Our target was a DUF3861 domain-containing protein from Methylophaga: MNKPMRVTLQPVINQDSNIYSVSPISFYIDEQDELFLLAERLQQRGDFNAESAASFALGLKLLSDVMAEKKHKAIFSDFQPFFSHFLDLIKQAHQQEIVSHCG

We began with this 76-residue minibinder: NSKSISDKLLTIAIKGIASIGFAFAIYERNKEAGIQFVEGLIEDAKEGMKDDDPEIRELYRTFYNFYRALLKDFKN

A model of the two together, with the target as the first chain:
Amino acid sequence: MNKPMRVTLQPVINQDSNIYSVSPISFYIDEQDELFLLAERLQQRGDFNAESAASFALGLKLLSDVMAEKKHKAIFSDFQPFFSHFLDLIKQAHQQEIVSHCG
Amino acid sequence: NSKSISDKLLTIAIKGIASIGFAFAIYERNKEAGIQFVEGLIEDAKEGMKDDDPEIRELYRTFYNFYRALLKDFKN
Repeated sequence: MNKPMRVTLQPVINQDSNIYSVSPISFYIDEQDELFLLAERLQQRGDFNAESAASFALGLKLLSDVMAEKKHKAIFSDFQPFFSHFLDLIKQAHQQEIVSHCG
Repeated sequence: NSKSISDKLLTIAIKGIASIGFAFAIYERNKEAGIQFVEGLIEDAKEGMKDDDPEIRELYRTFYNFYRALLKDFKN
């Protein structure tokens, strides 16, 4: 059973005494293993360095969690089957490299 | 250049879809920040719709239409 992970978006601000501190934004993520699997698969594509892969994996995981909630149901009704298929493609993308040596 | 067009389309799709997740997470904590984030996504999609490749233009148009609907929902 995984513990929730807290993610904090902290603005990077110079030491400027004229600006009142900007409040960070924090939210919680369940199922850290799925997040790290997505990040690994994105990095294996070769289009993303480790930082970018982690960032976009987090976005995908956040979207998955939002779609599991019901409060935005109408905006997602056409998108949800596409998104589910899309995640499956990302998780399975590496199996085709061996086939190309036959050409 | 060295990437196929299908690889480029998938990269754009990954980035565009992941951005929706961030938009909601930000919006639920700070409505104005979420609105500004989606406004930025709309501008990025408009720029992508100027691409020379028609498939890339169409993918960005799809994101543009979705982000516009999202912005309307966030402001409602």

The site was largely hydrophobic, and the binder's first helix lay along it. Binder I14 and I17 met a helical surface rich in leucine and phenylalanine, A18 and F22 covered target G59, and A25, I26 and R29 reached the target's strands. All structures and binding effects here were computed, and confirming them would take experiments.

## Mutant 1

With F22W+I26V, predicted binding was about the same, so the starting design remained our incumbent, the best so far. Tryptophan reached target L9 and F27 and hydrogen-bonded to the S55 backbone, while the shorter valine drew back from target L9 and I25. Gain and loss may have cancelled.

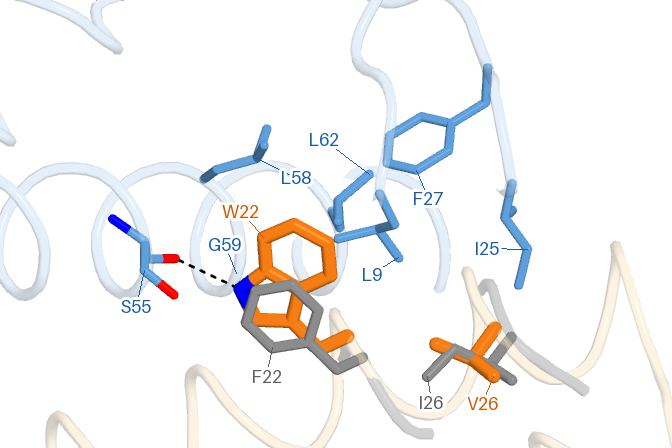
F22W+I26V near target L9, I25, F27 and S55, with old side chains gray, new ones orange and target residues blue. These views use one predicted model apiece and draw its polar contacts as dashes; the text goes by what most predictions agree on, which may be fewer bonds.

## Mutant 2

K3E+A13L was predicted to be tolerated, and the incumbent stayed. Loop position 3 made no lasting contact with either charge. Leucine rested against target F82 and F86, where alanine had only grazed F86, but the extra contact brought no evident benefit.

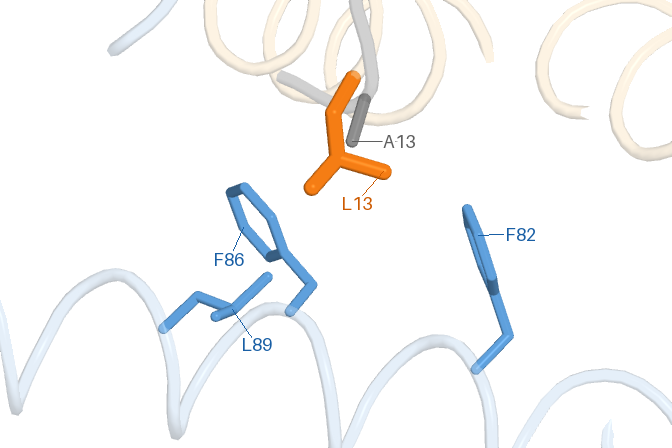
A13L beside target F82, F86 and L89.

## Mutant 3

E28D+F66Y ranked worse and was dropped. The shorter acid moved its salt bridge from target K71 to K70 and avoided the like charge of E69. Tyrosine gained a hydrogen bond to the target's I75 backbone. These seemingly helpful contacts did not explain the decline.

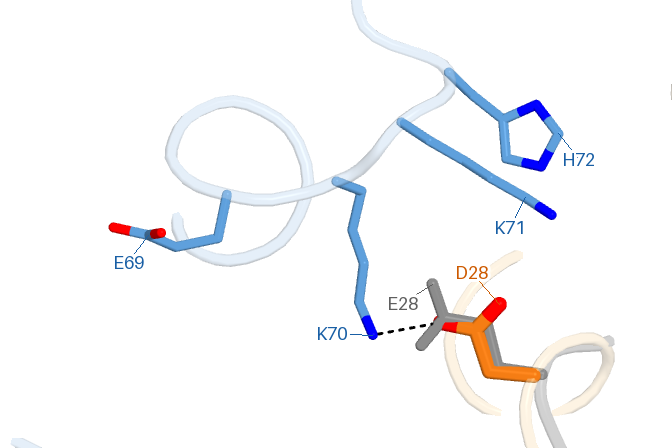
E28D among target E69, K70, K71 and H72.

## Mutant 4

I17T+R29N left predicted affinity essentially unchanged and was not kept. Threonine remained in the target's aromatic cluster, exchanging F82 for F79. Asparagine retained target I25 but lost arginine's contact with F27 and its hydrogen bond to the S26 backbone, suggesting that these were dispensable.

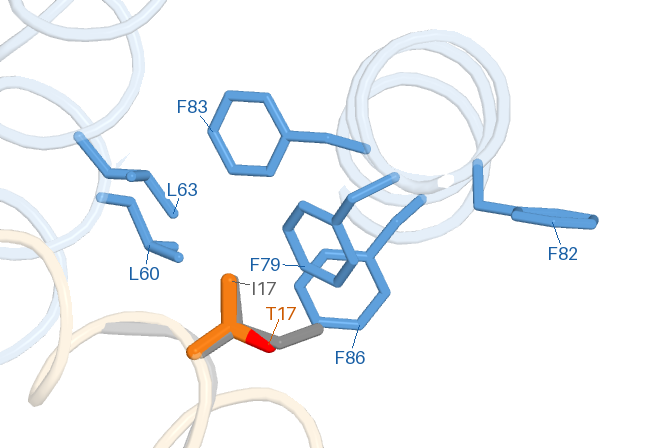
I17T with target L60, F79, F82, F83 and F86.

## Mutant 5

F22Y+N30F ranked alongside the incumbent without replacing it. Tyrosine preserved the old ring's contacts and added a hydrogen bond to the target's S55 backbone, while phenylalanine 30 settled against target I25. As in mutant 1, bonding to S55 came with no net gain.

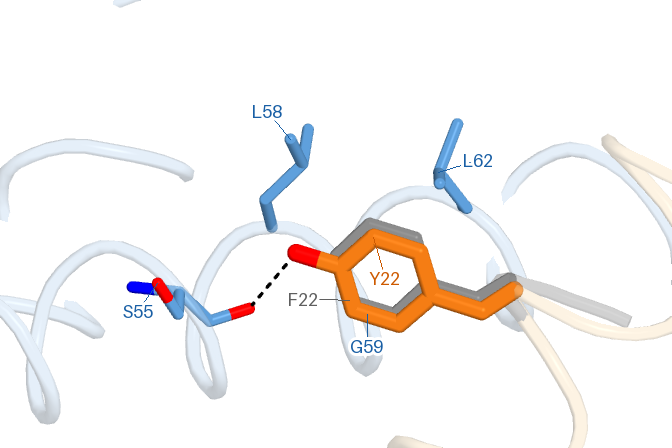
F22Y against target S55, L58, G59 and L62.

## Mutant 6

For I17L+Y67L, predicted binding was stronger, and we had a new incumbent. Leucine 17 traded target L60 for L63 and F79, keeping F82, F83 and F86. Position 67 made no steady target contact before or after, but its neighbors in the binder's third helix, L59, T62 and F66, engaged target F82 or F76. Either a better fit at 17 or a resettled helix could have been responsible.

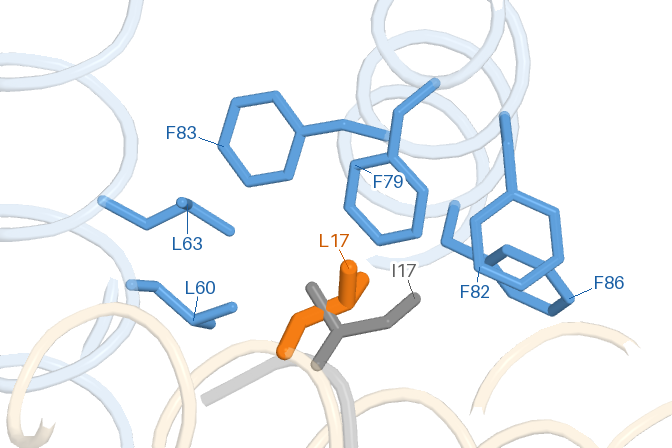
I17L amid target L60, L63, F79, F82, F83 and F86.

## Mutant 7

D7E+F66Y was predicted to destabilize the complex and was discarded. Either acid at 7 only brushed target R45. Tyrosine again bonded to the target's I75 backbone, but gave up phenylalanine's contacts with F76 and F79. Its presence in both weakened mutants suggested that a hydroxyl suited this greasy patch poorly.

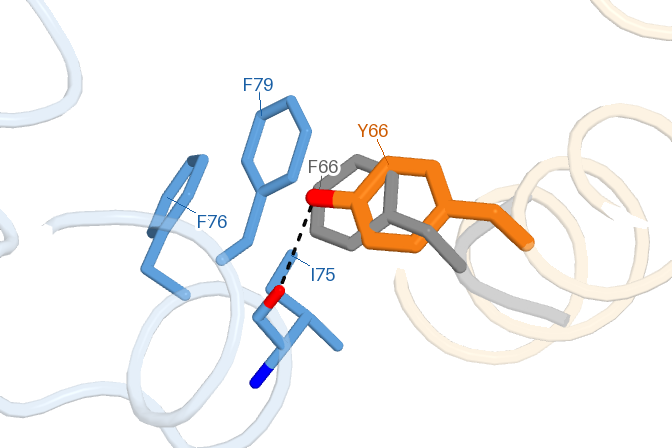
F66Y beside target I75, F76 and F79.

## Mutant 8

A18G+E28I made little difference to the ranking, so the incumbent stood. Removing alanine's methyl loosened contact with target F56, G59 and L60. Isoleucine removed a negative charge near target E69 but found no steady partner. Relieved repulsion may have offset the lost packing.

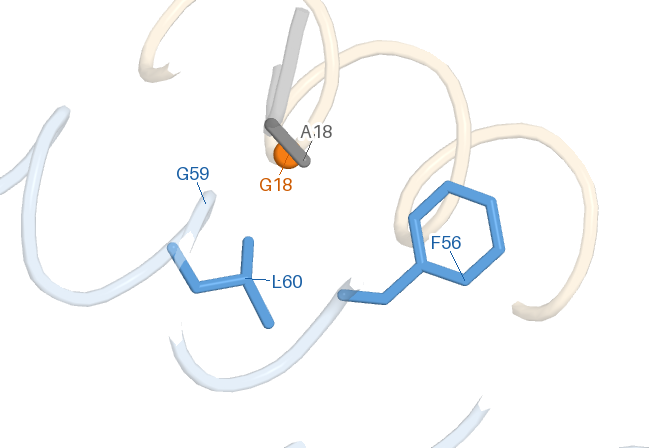
A18G opposite target F56, G59 and L60.

## Mutant 9

L10F+N30R increased predicted affinity, and both mutations were carried forward. Phenylalanine kept target R45, F86 and L89 and extended to L42 and I90. In the binder's loop, arginine replaced an unengaged asparagine, hydrogen-bonding to the target backbone at S23 and P24 and lying against S23 and I25. Fuller hydrophobic packing, the new polar anchor, or both could have helped.

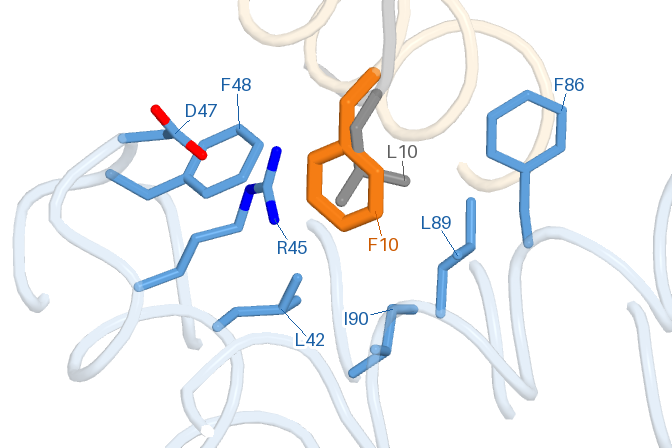
L10F with target L42, R45, F86, L89 and I90.

## Mutant 10

I14L+D44N ranked about level and was set aside. Leucine preserved most of isoleucine's hydrophobic contacts, including target L42, F48 and F56, though it lost I90. Position 44, in the binder's second helix, engaged the target in neither form.

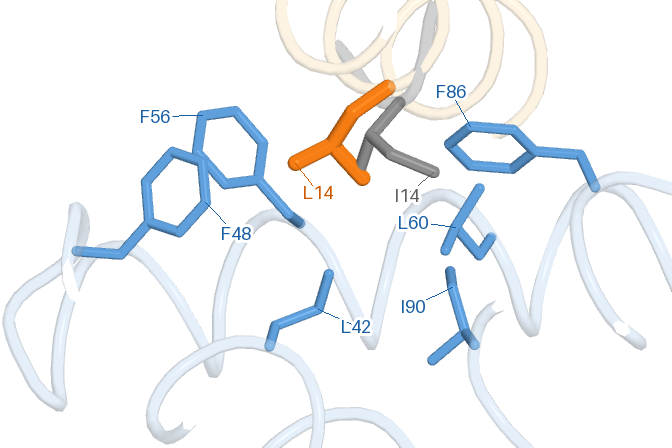
I14L among target L42, F48, F56 and I90.

## Mutant 11

F24L+D44N was predicted to be advantageous and became the incumbent. Leucine kept target V66 and F76 while releasing H72; binder T62 and L70 gained contacts with target F82 and F76, respectively. Since D44N again made no contact and had accompanied no gain before, F24L seemed the likelier cause, perhaps by making room for the third helix.

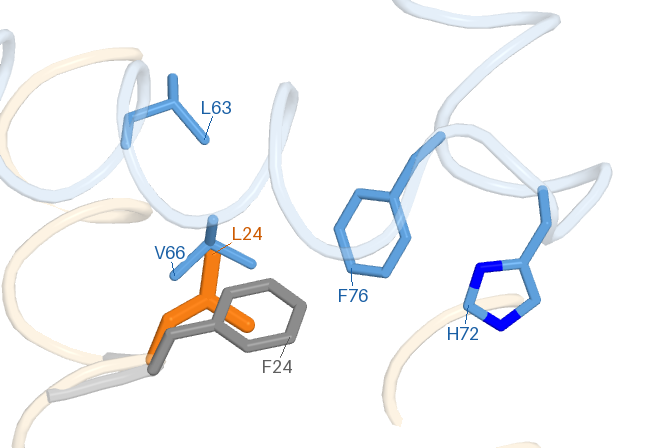
F24L near target V66, H72 and F76.

## Mutant 12

With A25S+F66T, predicted binding was far weaker, and neither mutation survived. Serine kept alanine's contacts with target F27 and L62, but placed a hydroxyl in nonpolar surroundings. Threonine lost target F76 and scarcely reached F79, while binder T62 and L70 lost their aromatic partners too. Burying a polar group and loosening the third helix were both plausible costs.

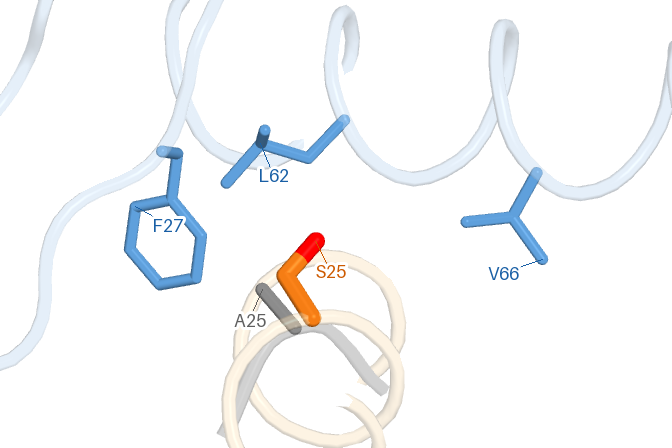
A25S against target F27, L62 and V66.

## Mutant 13

S2N+P54K was predicted to be neutral, leaving the incumbent in place. Neither position held a steady target contact before or after. The salt bridge from binder D7 to target R45 disappeared without an apparent penalty.

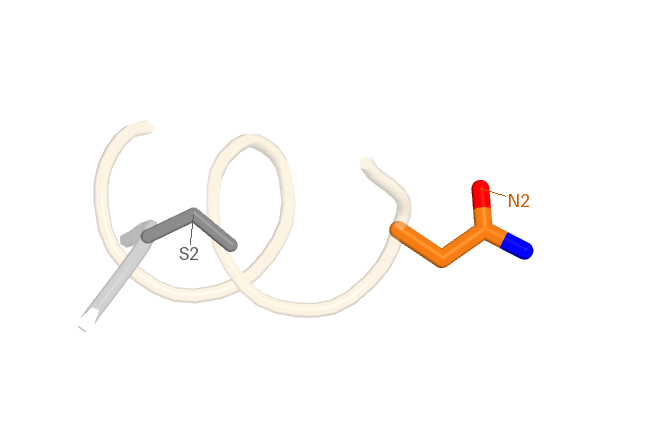
S2N, with the old binder overlaid on the new pose and no target residue close enough to draw.

## Mutant 14

After E28Y+T62Y, predicted affinity held steady, and the pair was not adopted. Tyrosine 28 lay against target V66 and K70, where glutamate had only skimmed K70. Tyrosine 62 kept target F82 and added F79. Losses elsewhere, including binder F66's contact with target F76, may have balanced these additions.

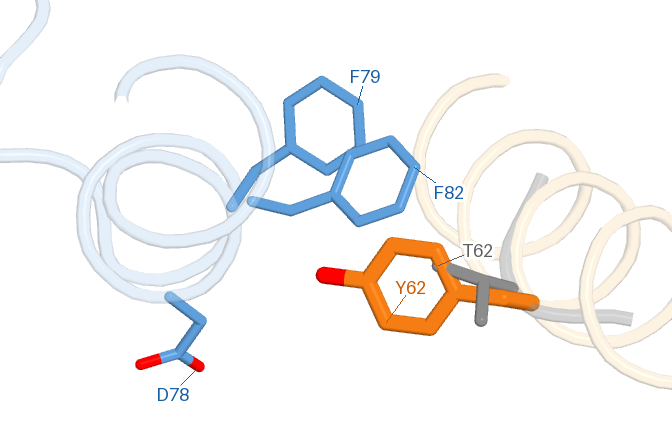
T62Y beside target D78, F79 and F82.

## Mutant 15

L17V+G21A ranked far worse and was rejected. The binder could not be placed reliably, so only the old contacts offered clues. Leucine 17 had filled the target's aromatic cluster, and glycine 21 had lightly touched target G59, L62 and L63. Because threonine, similar in size to valine, had been tolerated at 17 in an earlier background, crowding at 21 was the stronger suspect.

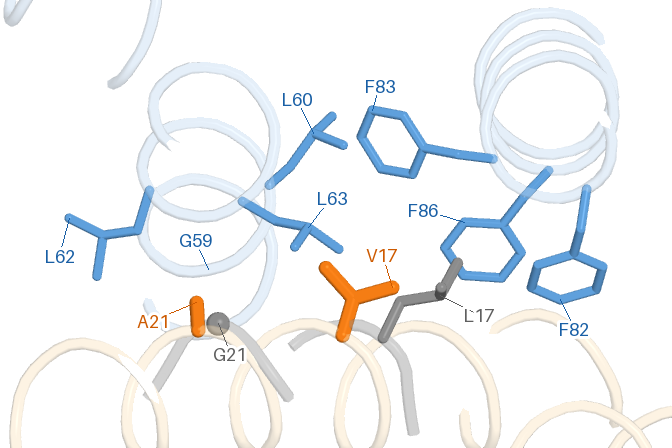
L17V+G21A with target G59, L62, L63, F82, F83 and F86.

## Mutant 16

A18M+L24V decreased predicted affinity, and the incumbent remained. Methionine added target S55 to alanine's contacts with F56 and G59, while binder F22 lost S55. Valine kept target V66 but fell short of F76. Either excess bulk at 18 or reduced reach at 24 might have accounted for this.

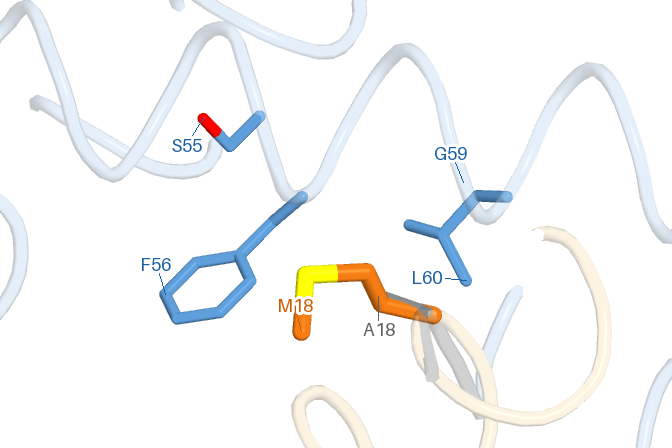
A18M near target S55, F56 and G59.

## Mutant 17

I14F+G21D was predicted to be severely damaging and was abandoned. No dependable bound arrangement emerged. Phenylalanine may have overfilled isoleucine's place among target L42, F48, F56 and I90, and aspartate would have brought bulk and charge toward target G59, L62 and L63. The echo of mutant 15 pointed to position 21, without isolating it.

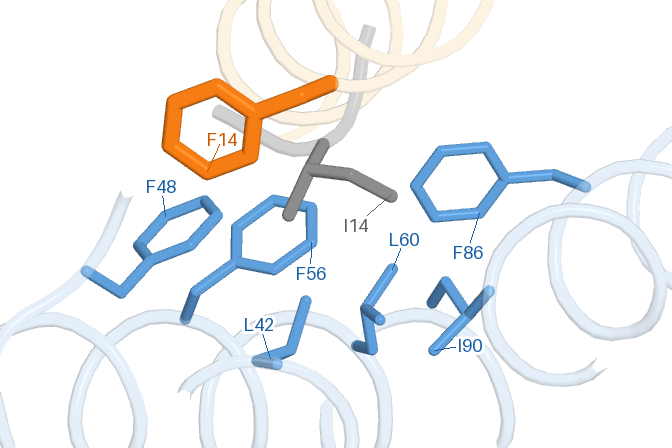
I14F among target L42, F48, F56 and I90.

## What the predictions favored

The best design was mutant 11, which carried L10F+I17L+F24L+N30R+D44N+Y67L and ranked far better than the start, with a confidently predicted interface: NSKSISDKLFTIAIKGLASIGFALAIYERRKEAGIQFVEGLIENAKEGMKDDDPEIRELYRTFYNFLRALLKDFKN

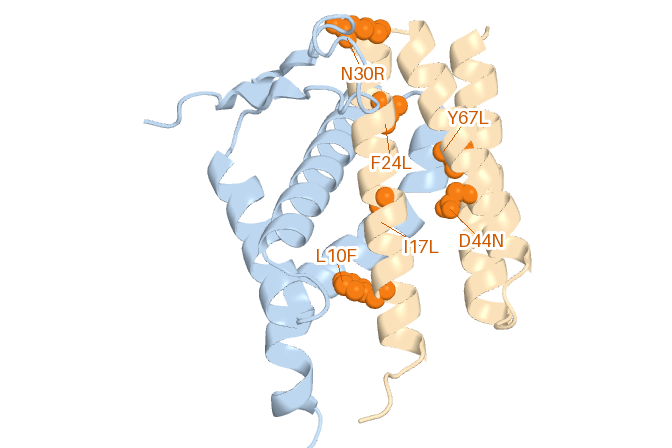
The final complex, with the target pale blue, the binder pale orange and side chains that differ from the start as orange spheres.

So what did this target want? The predictions favored a hydrophobic face on the binder's first helix: phenylalanine at 10 and isoleucine or leucine at 14 near target L42 and F48, leucine at 17 in the aromatic cluster, an aromatic ring at 22, and leucine at 24 against target V66 and F76. Binder R30 supplied hydrogen bonds to the target backbone, while the third helix, with phenylalanine at 66, covered target F76, F79 and F82.

Because mutations came in pairs, the cautions remained inferences. The predictions favored keeping the binder small at 18, with glycine at 21 and alanine at 25, and avoiding valine at 24 and hydroxyl-bearing residues at 66. Added hydrogen bonds or larger side chains often brought no predicted gain, and a close nonpolar fit appeared to matter more.